The target was a STAS domain-containing protein from Streptomyces, and the sequence used may be a single domain of it.

Target sequence: MTYLPTDLTVTVRSTHPHALHLAVAGDLDYESARQFTHDTNQALDAHRQEHGPVLQDLHLDFSRLTGIDSSALSALLLLHRRTHPAGTTLHLEQQPTYMTRILELTGIADHLTRDARTLSAPGGELDEQTETASAP

Its binding site was mostly helical, mixing hydrophobic side chains with small polar and charged ones. The binder was a 67-residue helical minibinder.

Starting binder sequence: MPFTPQERAQARELTRHTKANAIEKGEPAEVQRLIALMERGVDENDARAYYRAAKGVTEILKRYAAQ

Structure prediction before any mutation:
Amino acid sequence: MTYLPTDLTVTVRSTHPHALHLAVAGDLDYESARQFTHDTNQALDAHRQEHGPVLQDLHLDFSRLTGIDSSALSALLLLHRRTHPAGTTLHLEQQPTYMTRILELTGIADHLTRDARTLSAPGGELDEQTETASAP
Amino acid sequence: MPFTPQERAQARELTRHTKANAIEKGEPAEVQRLIALMERGVDENDARAYYRAAKGVTEILKRYAAQ
């Protein structure tokens, strides 16, 4: 397997037992998506090793993102599929306007913020309040 | 370059959602044209064409945001 060089970096900005802040810089595209997944998984693994499985919030700061394309969005979905079952809320922060538009255009924004499956599980153990089902 | 079957299925699904949303929100014709090229890349099993078109969508949206 041959990788092209990428300009993507993922840097731990701060850590806490319940919160982990990562900064993402460079281009997140189909060539760098594997590096993104590796680096974010490594940060999550390190946090779990140090603090146990108690992470409540993972914050990704995209203020230095220079590009993202629709083919790389699978990496964000993969990250969500890891964090969501662990009870960790994924926060995509400081998004450039074009990233917000791409996430909306692809339907991924709705997927990452929607929790309707817990409301539609009549056999579920908890009935969440139904006042606002789409509230973040 | 062809897709793997898994890549192609994912690209098809993402492109289908992207196309529908672009029509609903009235995205500019140049964006919709690039999405059509993504769709063509999937239909012709041409991963390189698909990724090139997808990058084009990103570049156009970046130009709009820089305005």

One part of the target's site ran from loop residues Ile68 and Asp69 into a helix bearing Ser70, Ser71, Leu73, Ser74, Leu77, Leu78 and Arg81. Another comprised helical Thr97, Tyr98, Arg101, Ile102, Glu104, Leu105 and Thr106, a turn at Gly107, and then Ile108, Asp110 and His111. Tyr30 lay in a separate loop.

All structures and effects on binding described here were computed from predictions of the interface, and none was measured. Each round made a replacement in the template, the best design up to that point. The first template was the starting binder, which could not be placed reliably on the target.

## Round 1: Y51W

Y51W, in binder helix 3, left the ranking about the same. Neither tyrosine nor the larger tryptophan gave a dependable binding arrangement, so there were no contacts to compare. The starting design remained the template.

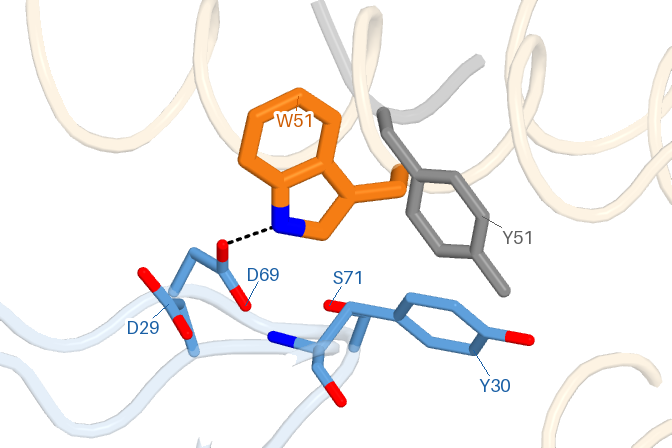
Y51W, with the old side chain in gray, the new one in orange, and target Asp29, Tyr30, Asp69 and Ser71 in blue. Dashes in these pictures mark polar contacts in a single prediction; some don't hold up in repeat predictions, and the text doesn't count them.

## Round 2: Y64E

Y64E, also in helix 3, was predicted to improve binding. The previously unsettled binder now took a defined position, with its Glu64 forming a salt bridge to target Arg101. Opposite charges may have helped orient the helix in a way that neutral tyrosine could not. This design became the template.

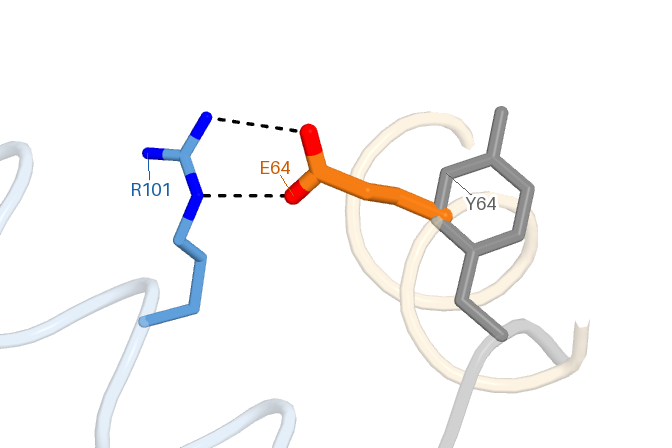
Y64E beside target Arg101.

## Round 3: T58I

With T58I in helix 3, predicted binding was far stronger, and the replacement was kept. Binder Thr58 had rested against target Asp69 and Ile102 and hydrogen-bonded to the Ser70 backbone. Isoleucine gave up that bond but retained the packing, suggesting that a larger, fully nonpolar side chain suited the surface around Ile102.

Helix 1 contacts changed too. Binder Glu13 gained a salt bridge to target Arg81, binder Asn21 met target Gly107, and binder Leu14 exchanged target Ile108 for Ser70. In helix 3, binder Tyr51 lost contact with target Ser71.

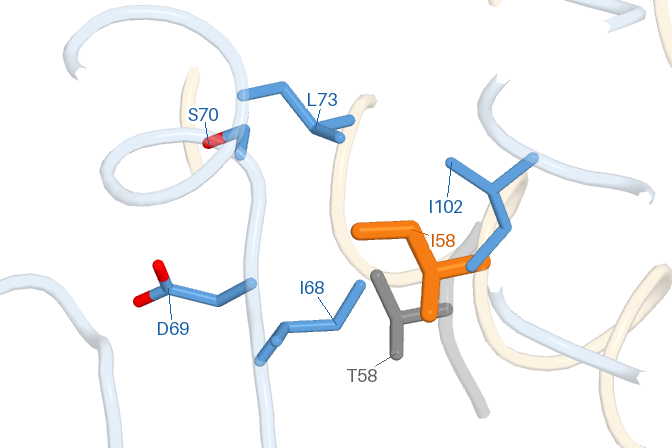
T58I among target Ile68, Asp69, Ser70, Leu73 and Ile102.

## Round 4: T18Q

The helix 1 replacement T18Q ranked far lower and was dropped. Binder Thr18 had sat against target Thr106, and glutamine reached Leu105 as well. However, binder Leu14 lost target Ser70, Leu73 and Thr106 while picking up Ile108. The longer side chain probably disturbed the seating of its neighbor one turn away.

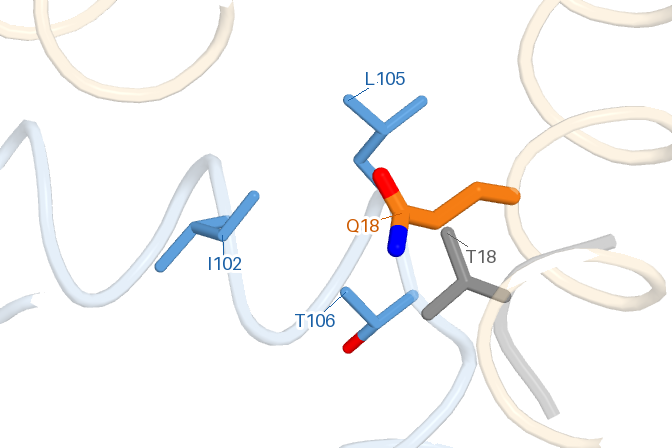
T18Q with target Ile102, Leu105 and Thr106.

## Round 5: L14A

L14A, in helix 1, was predicted to destabilize the complex severely. Binder Leu14 had spanned target Ser70, Leu73, Leu77 and Thr106, and with alanine the binder could no longer be positioned reliably. A methyl group was presumably too small to fill this space between target helices. The template kept its leucine.

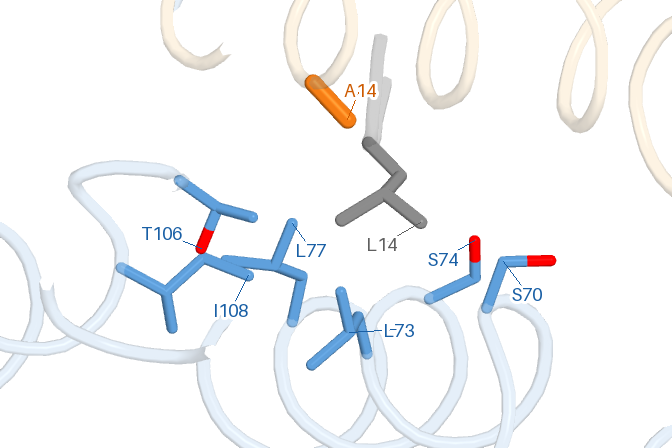
L14A amid target Ser70, Leu73, Ser74, Leu77, Thr106 and Ile108.

## Round 6: T18Y

T18Y was expected to reduce affinity sharply and was not adopted. Tyrosine touched target Thr106 as threonine had, but binder Asn21 lost its hydrogen bond to the target Glu104 backbone, and binder Val31 separated from target Leu105. The ring may have been too bulky for the close approach of helix 1.

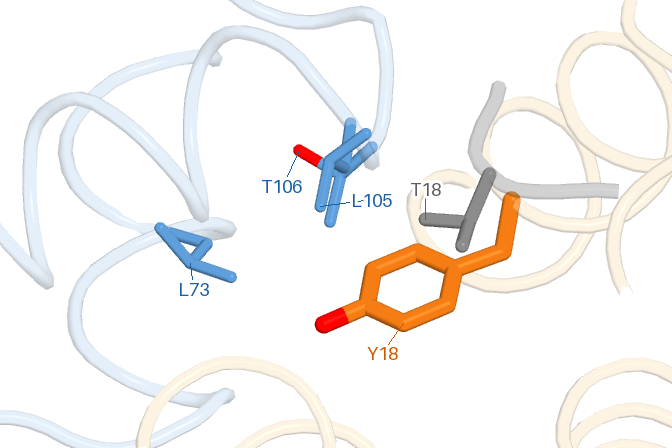
T18Y near target Leu73, Leu105 and Thr106.

## Round 7: Q10V

Predicted binding was weaker with Q10V in helix 1, leaving the template unchanged. Binder Gln10 had only grazed target Ser74 and Leu78, whereas valine settled against Ser74 and Leu77. That local gain seemed to cost more elsewhere: binder Leu14 traded target Ser70 for Ile108, and binder Asn21 and Val31 lost target Gly107 and Leu105, respectively.

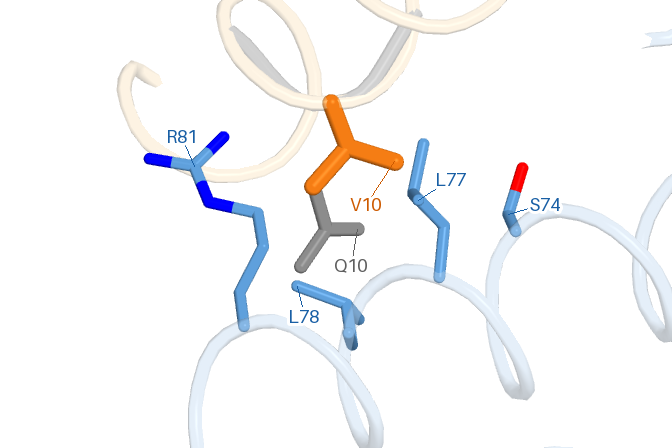
Q10V with target Ser74, Leu77, Leu78 and Arg81, the old binder overlaid on the new pose.

## Round 8: N21L

N21L, in helix 1, was predicted to impair binding greatly and was discarded. Binder Asn21 had hydrogen-bonded to the backbone of target Glu104 and Leu105 while lying against Leu105 and Gly107. The leucine variant yielded no trustworthy placement. Leucine is similar in size but has no amide, so it probably left this exposed target backbone without a polar partner.

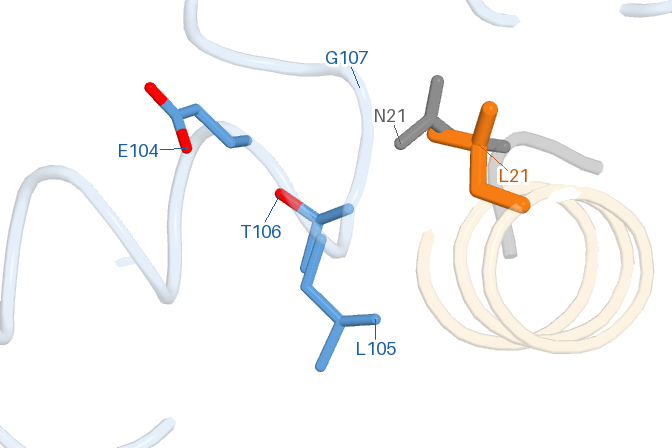
N21L alongside target Glu104, Leu105, Thr106 and Gly107.

## Round 9: A65F

A65F, near the end of helix 3, ranked lower, so alanine stayed. Binder Ala65 had touched target Tyr98, and phenylalanine added Thr97 and Arg101. An aromatic ring can pair well with tyrosine or arginine, and the contacts did not explain the decline.

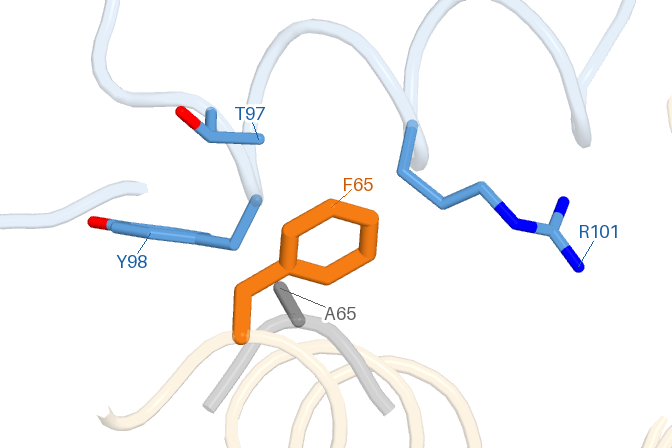
A65F with target Thr97, Tyr98 and Arg101.

## Round 10: N21Q

N21Q was expected to reduce affinity and was set aside. Glutamine still touched target Leu105 but lost asparagine's hydrogen bonds to the target backbone and its contact with Gly107. Binder His17 and Val31 also parted from target His111 and Leu105, respectively, although binder Gln10 closed on target Ser74. An extra methylene apparently put the amide out of position.

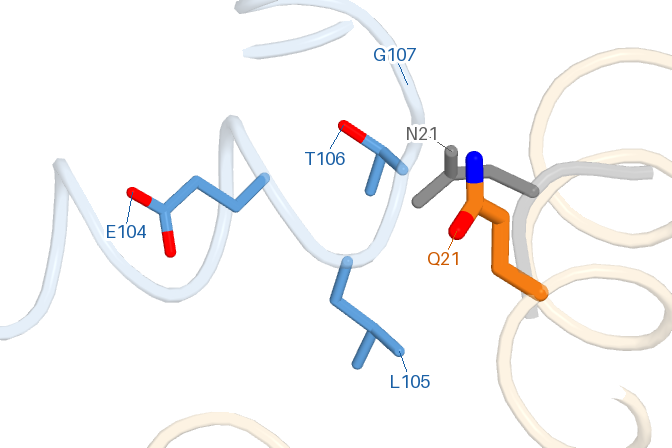
N21Q beside target Glu104, Leu105, Thr106 and Gly107.

## Round 11: K62I

With K62I in helix 3, predicted binding was far weaker, and lysine was retained. Binder Lys62 had leaned on target Tyr98, while the isoleucine variant had no well-defined position on the target. A branched side chain may have fitted less readily than flexible lysine, or the charge may have mattered, but the cause remained unclear.

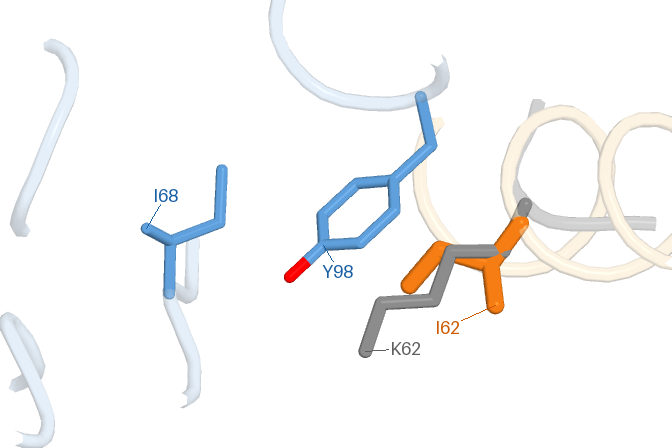
K62I near target Ile68 and Tyr98.

## Round 12: A11R

A11R, in helix 1, was predicted to impair binding and was not carried forward. Binder Ala11 had just brushed target Ser74. Arginine lay against it and hydrogen-bonded to Ser71 and Ser74, and binder Ala65 gained target Thr97. Losses elsewhere probably outweighed this: binder Glu13 no longer bridged to target Arg81, and binder His17 and Leu61 left target His111 and Leu105, respectively.

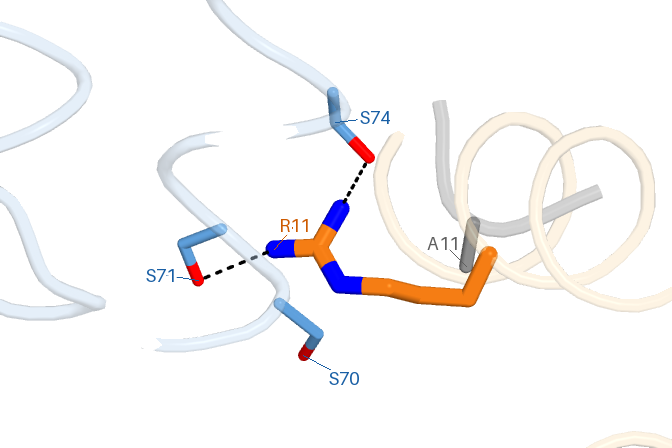
A11R with target Ser70, Ser71 and Ser74.

## Round 13: A11K

A11K ranked lower than the template, which kept Ala11. In place of alanine's light touch, lysine hydrogen-bonded to target Ser74 and the Ser70 backbone. Binder Ala65 again reached target Thr97, but binder Leu14 swapped target Ser70 for Ile108, and binder His17 and Asn21 lost target His111 and Gly107, respectively. Both long, positive side chains appeared to make local bonds at the expense of the overall fit of helix 1.

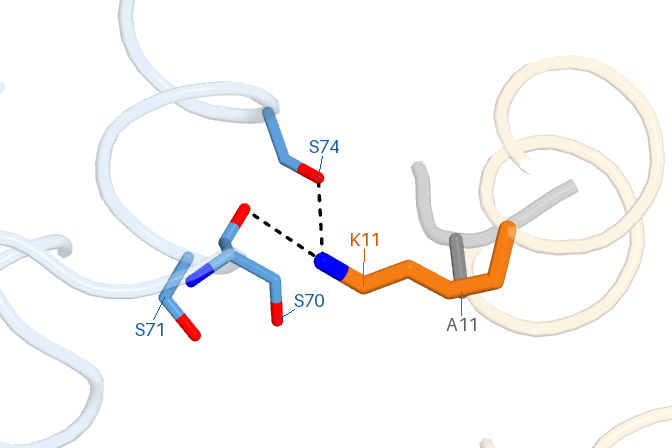
A11K beside target Ser70, Ser71 and Ser74.

## Round 14: Y51F

Y51F was predicted to stabilize the complex and entered the template. Phenylalanine in helix 3 preserved tyrosine's contact with target Tyr30, and binder Asn21 gained contact with target Thr106. The ring therefore seemed sufficient for this aromatic pairing, and removing the hydroxyl may have eased the fit or lowered the cost of shedding water.

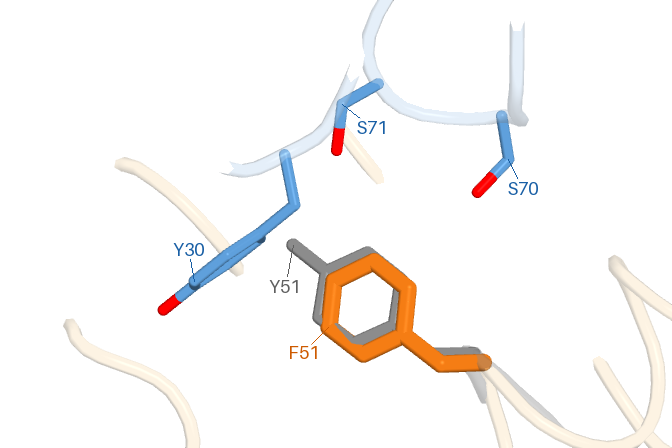
Y51F with target Tyr30, Ser70 and Ser71.

## Round 15: L61G

L61G, in helix 3, was expected to enhance affinity greatly, and this design became the template. Binder Leu61 had pressed against target Arg101, Ile102 and Leu105, which glycine only skimmed. The gains lay in helix 1: binder Gln10 met target Ser74, binder Glu13 met target Leu77, and the backbones of binder Thr18 and target Thr106 formed a hydrogen bond.

Binder Leu14, Asn21 and Lys62 gave up packing against target Thr106, Leu105 and Tyr98, respectively. Although glycine usually makes a helix less stable, removing the leucine may have let the whole binder settle into a better position.

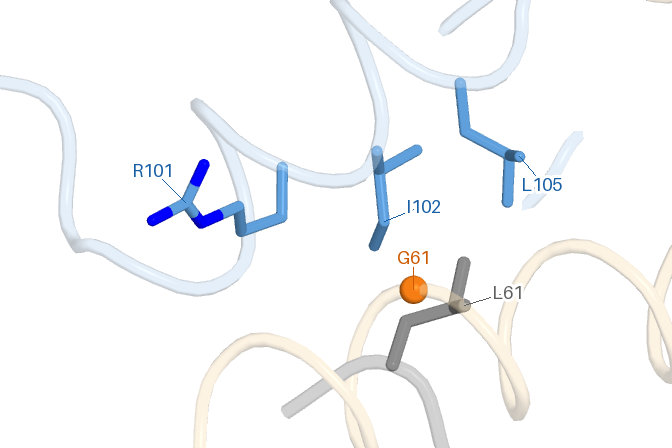
L61G facing target Arg101, Ile102 and Leu105.

## Round 16: A9R

A9R, in helix 1, made little difference to predicted binding and was not kept. Neither alanine nor arginine had a lasting contact with the target, consistent with a position outside the interface.

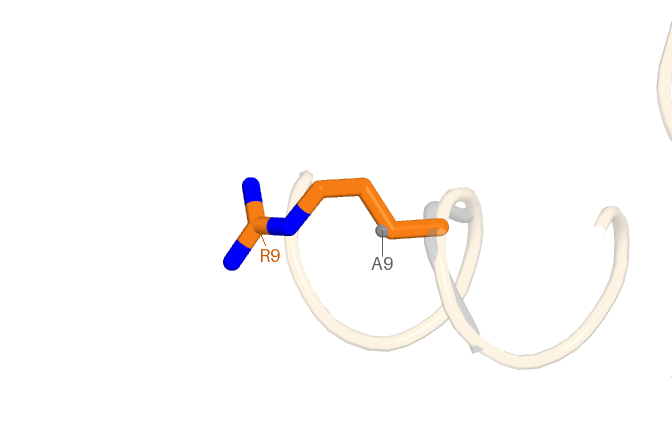
A9R, with no target residue near enough to be drawn.

## Round 17: N21D

N21D ranked far lower, and the template retained asparagine. Aspartate replaced the hydrogen bonds to the target Glu104 and Leu105 backbone with bonding to the Gly107 backbone, and it placed a negative charge near target Asp110. Binder Thr18 lost its backbone bond to target Thr106, and binder Gln10 and Glu27 lost target Ser74 and Leu105, respectively. Charge repulsion and the absence of an amide hydrogen-bond donor were the likely causes.

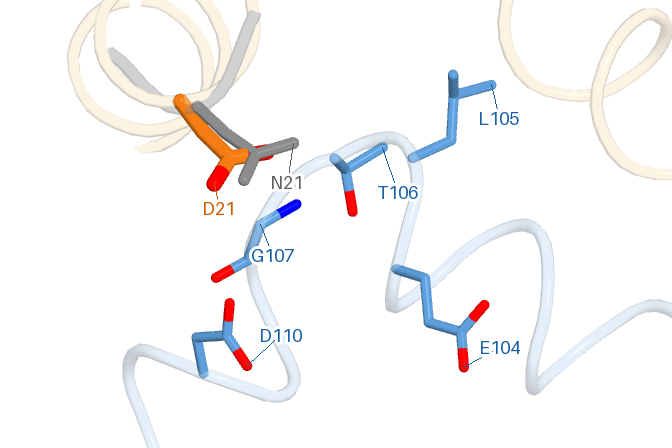
N21D with target Glu104, Leu105, Thr106, Gly107 and Asp110.

## Round 18: T18V

T18V ranked about level with the template, so threonine stayed. Valine kept contact with target Thr106 without the backbone hydrogen bond. Binder Glu7 came against target Tyr30, and binder Lys25 took over from Asn21 in bonding to the target Glu104 backbone, while binder Gln10 and Glu13 lost target Ser74 and Leu77, respectively. Taken with the glutamine and tyrosine results, this suggested that compact shape mattered more here than the hydroxyl.

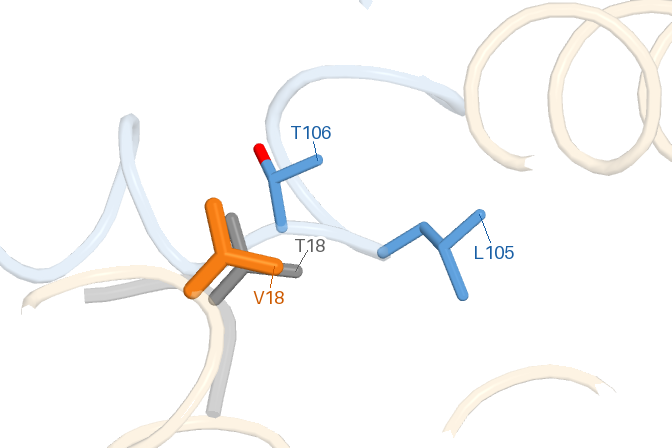
T18V beside target Leu105 and Thr106.

## The final design

The best design was the template from round 15, carrying Y51F+T58I+L61G+Y64E. It ranked far higher than the starting binder, and its interface was predicted with confidence.

Final binder sequence: MPFTPQERAQARELTRHTKANAIEKGEPAEVQRLIALMERGVDENDARAYFRAAKGVIEIGKREAAQ

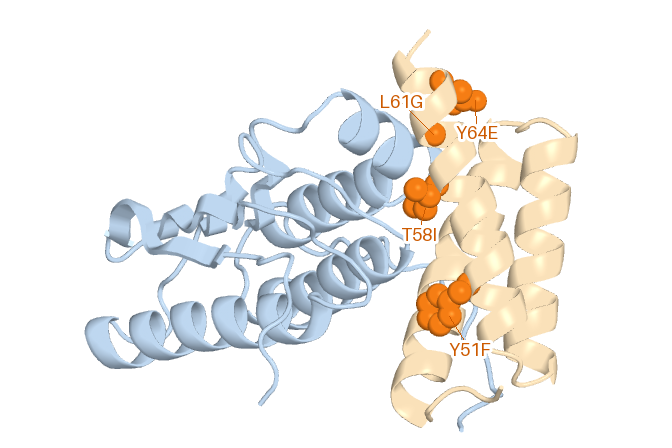
The whole final complex, with the target in pale blue, the binder in pale orange, and side chains that differ from the start as orange spheres.

## What this target wants from a binder

In binder helix 1, the predictions favored a substantial aliphatic side chain at position 14, where leucine met target Ser70, Leu73 and Leu77. They favored compact threonine or valine at position 18 against target Thr106, and the short, neutral amide of Asn21 for the backbone of target Glu104 and Leu105. Around these, binder Glu13 and Lys25 formed salt bridges with target Arg81 and Asp110, respectively, and binder His17 lay against target Leu77 and His111, though these positions were never varied.

In helix 3, the predictions preferred phenylalanine at position 51 against target Tyr30, nonpolar isoleucine at 58 against target Asp69, Ser70, Leu73 and Ile102, and glycine over leucine at 61. Target Leu105 remained surrounded by binder Glu27, Val31, Val57 and Ile60. Glutamate was favored over tyrosine at binder position 64, although its salt bridge was not among the final contacts.

The predictions argued against shrinking binder Leu14, placing long or bulky side chains at 11, 18 or 65, and making Asn21 longer, nonpolar or acidic. Valine at 10 and isoleucine at 62 were also disfavored. Extra contacts at a replaced residue often accompanied a lower ranking, and the predictions generally favored side chains that let helices 1 and 3 sit on the target together.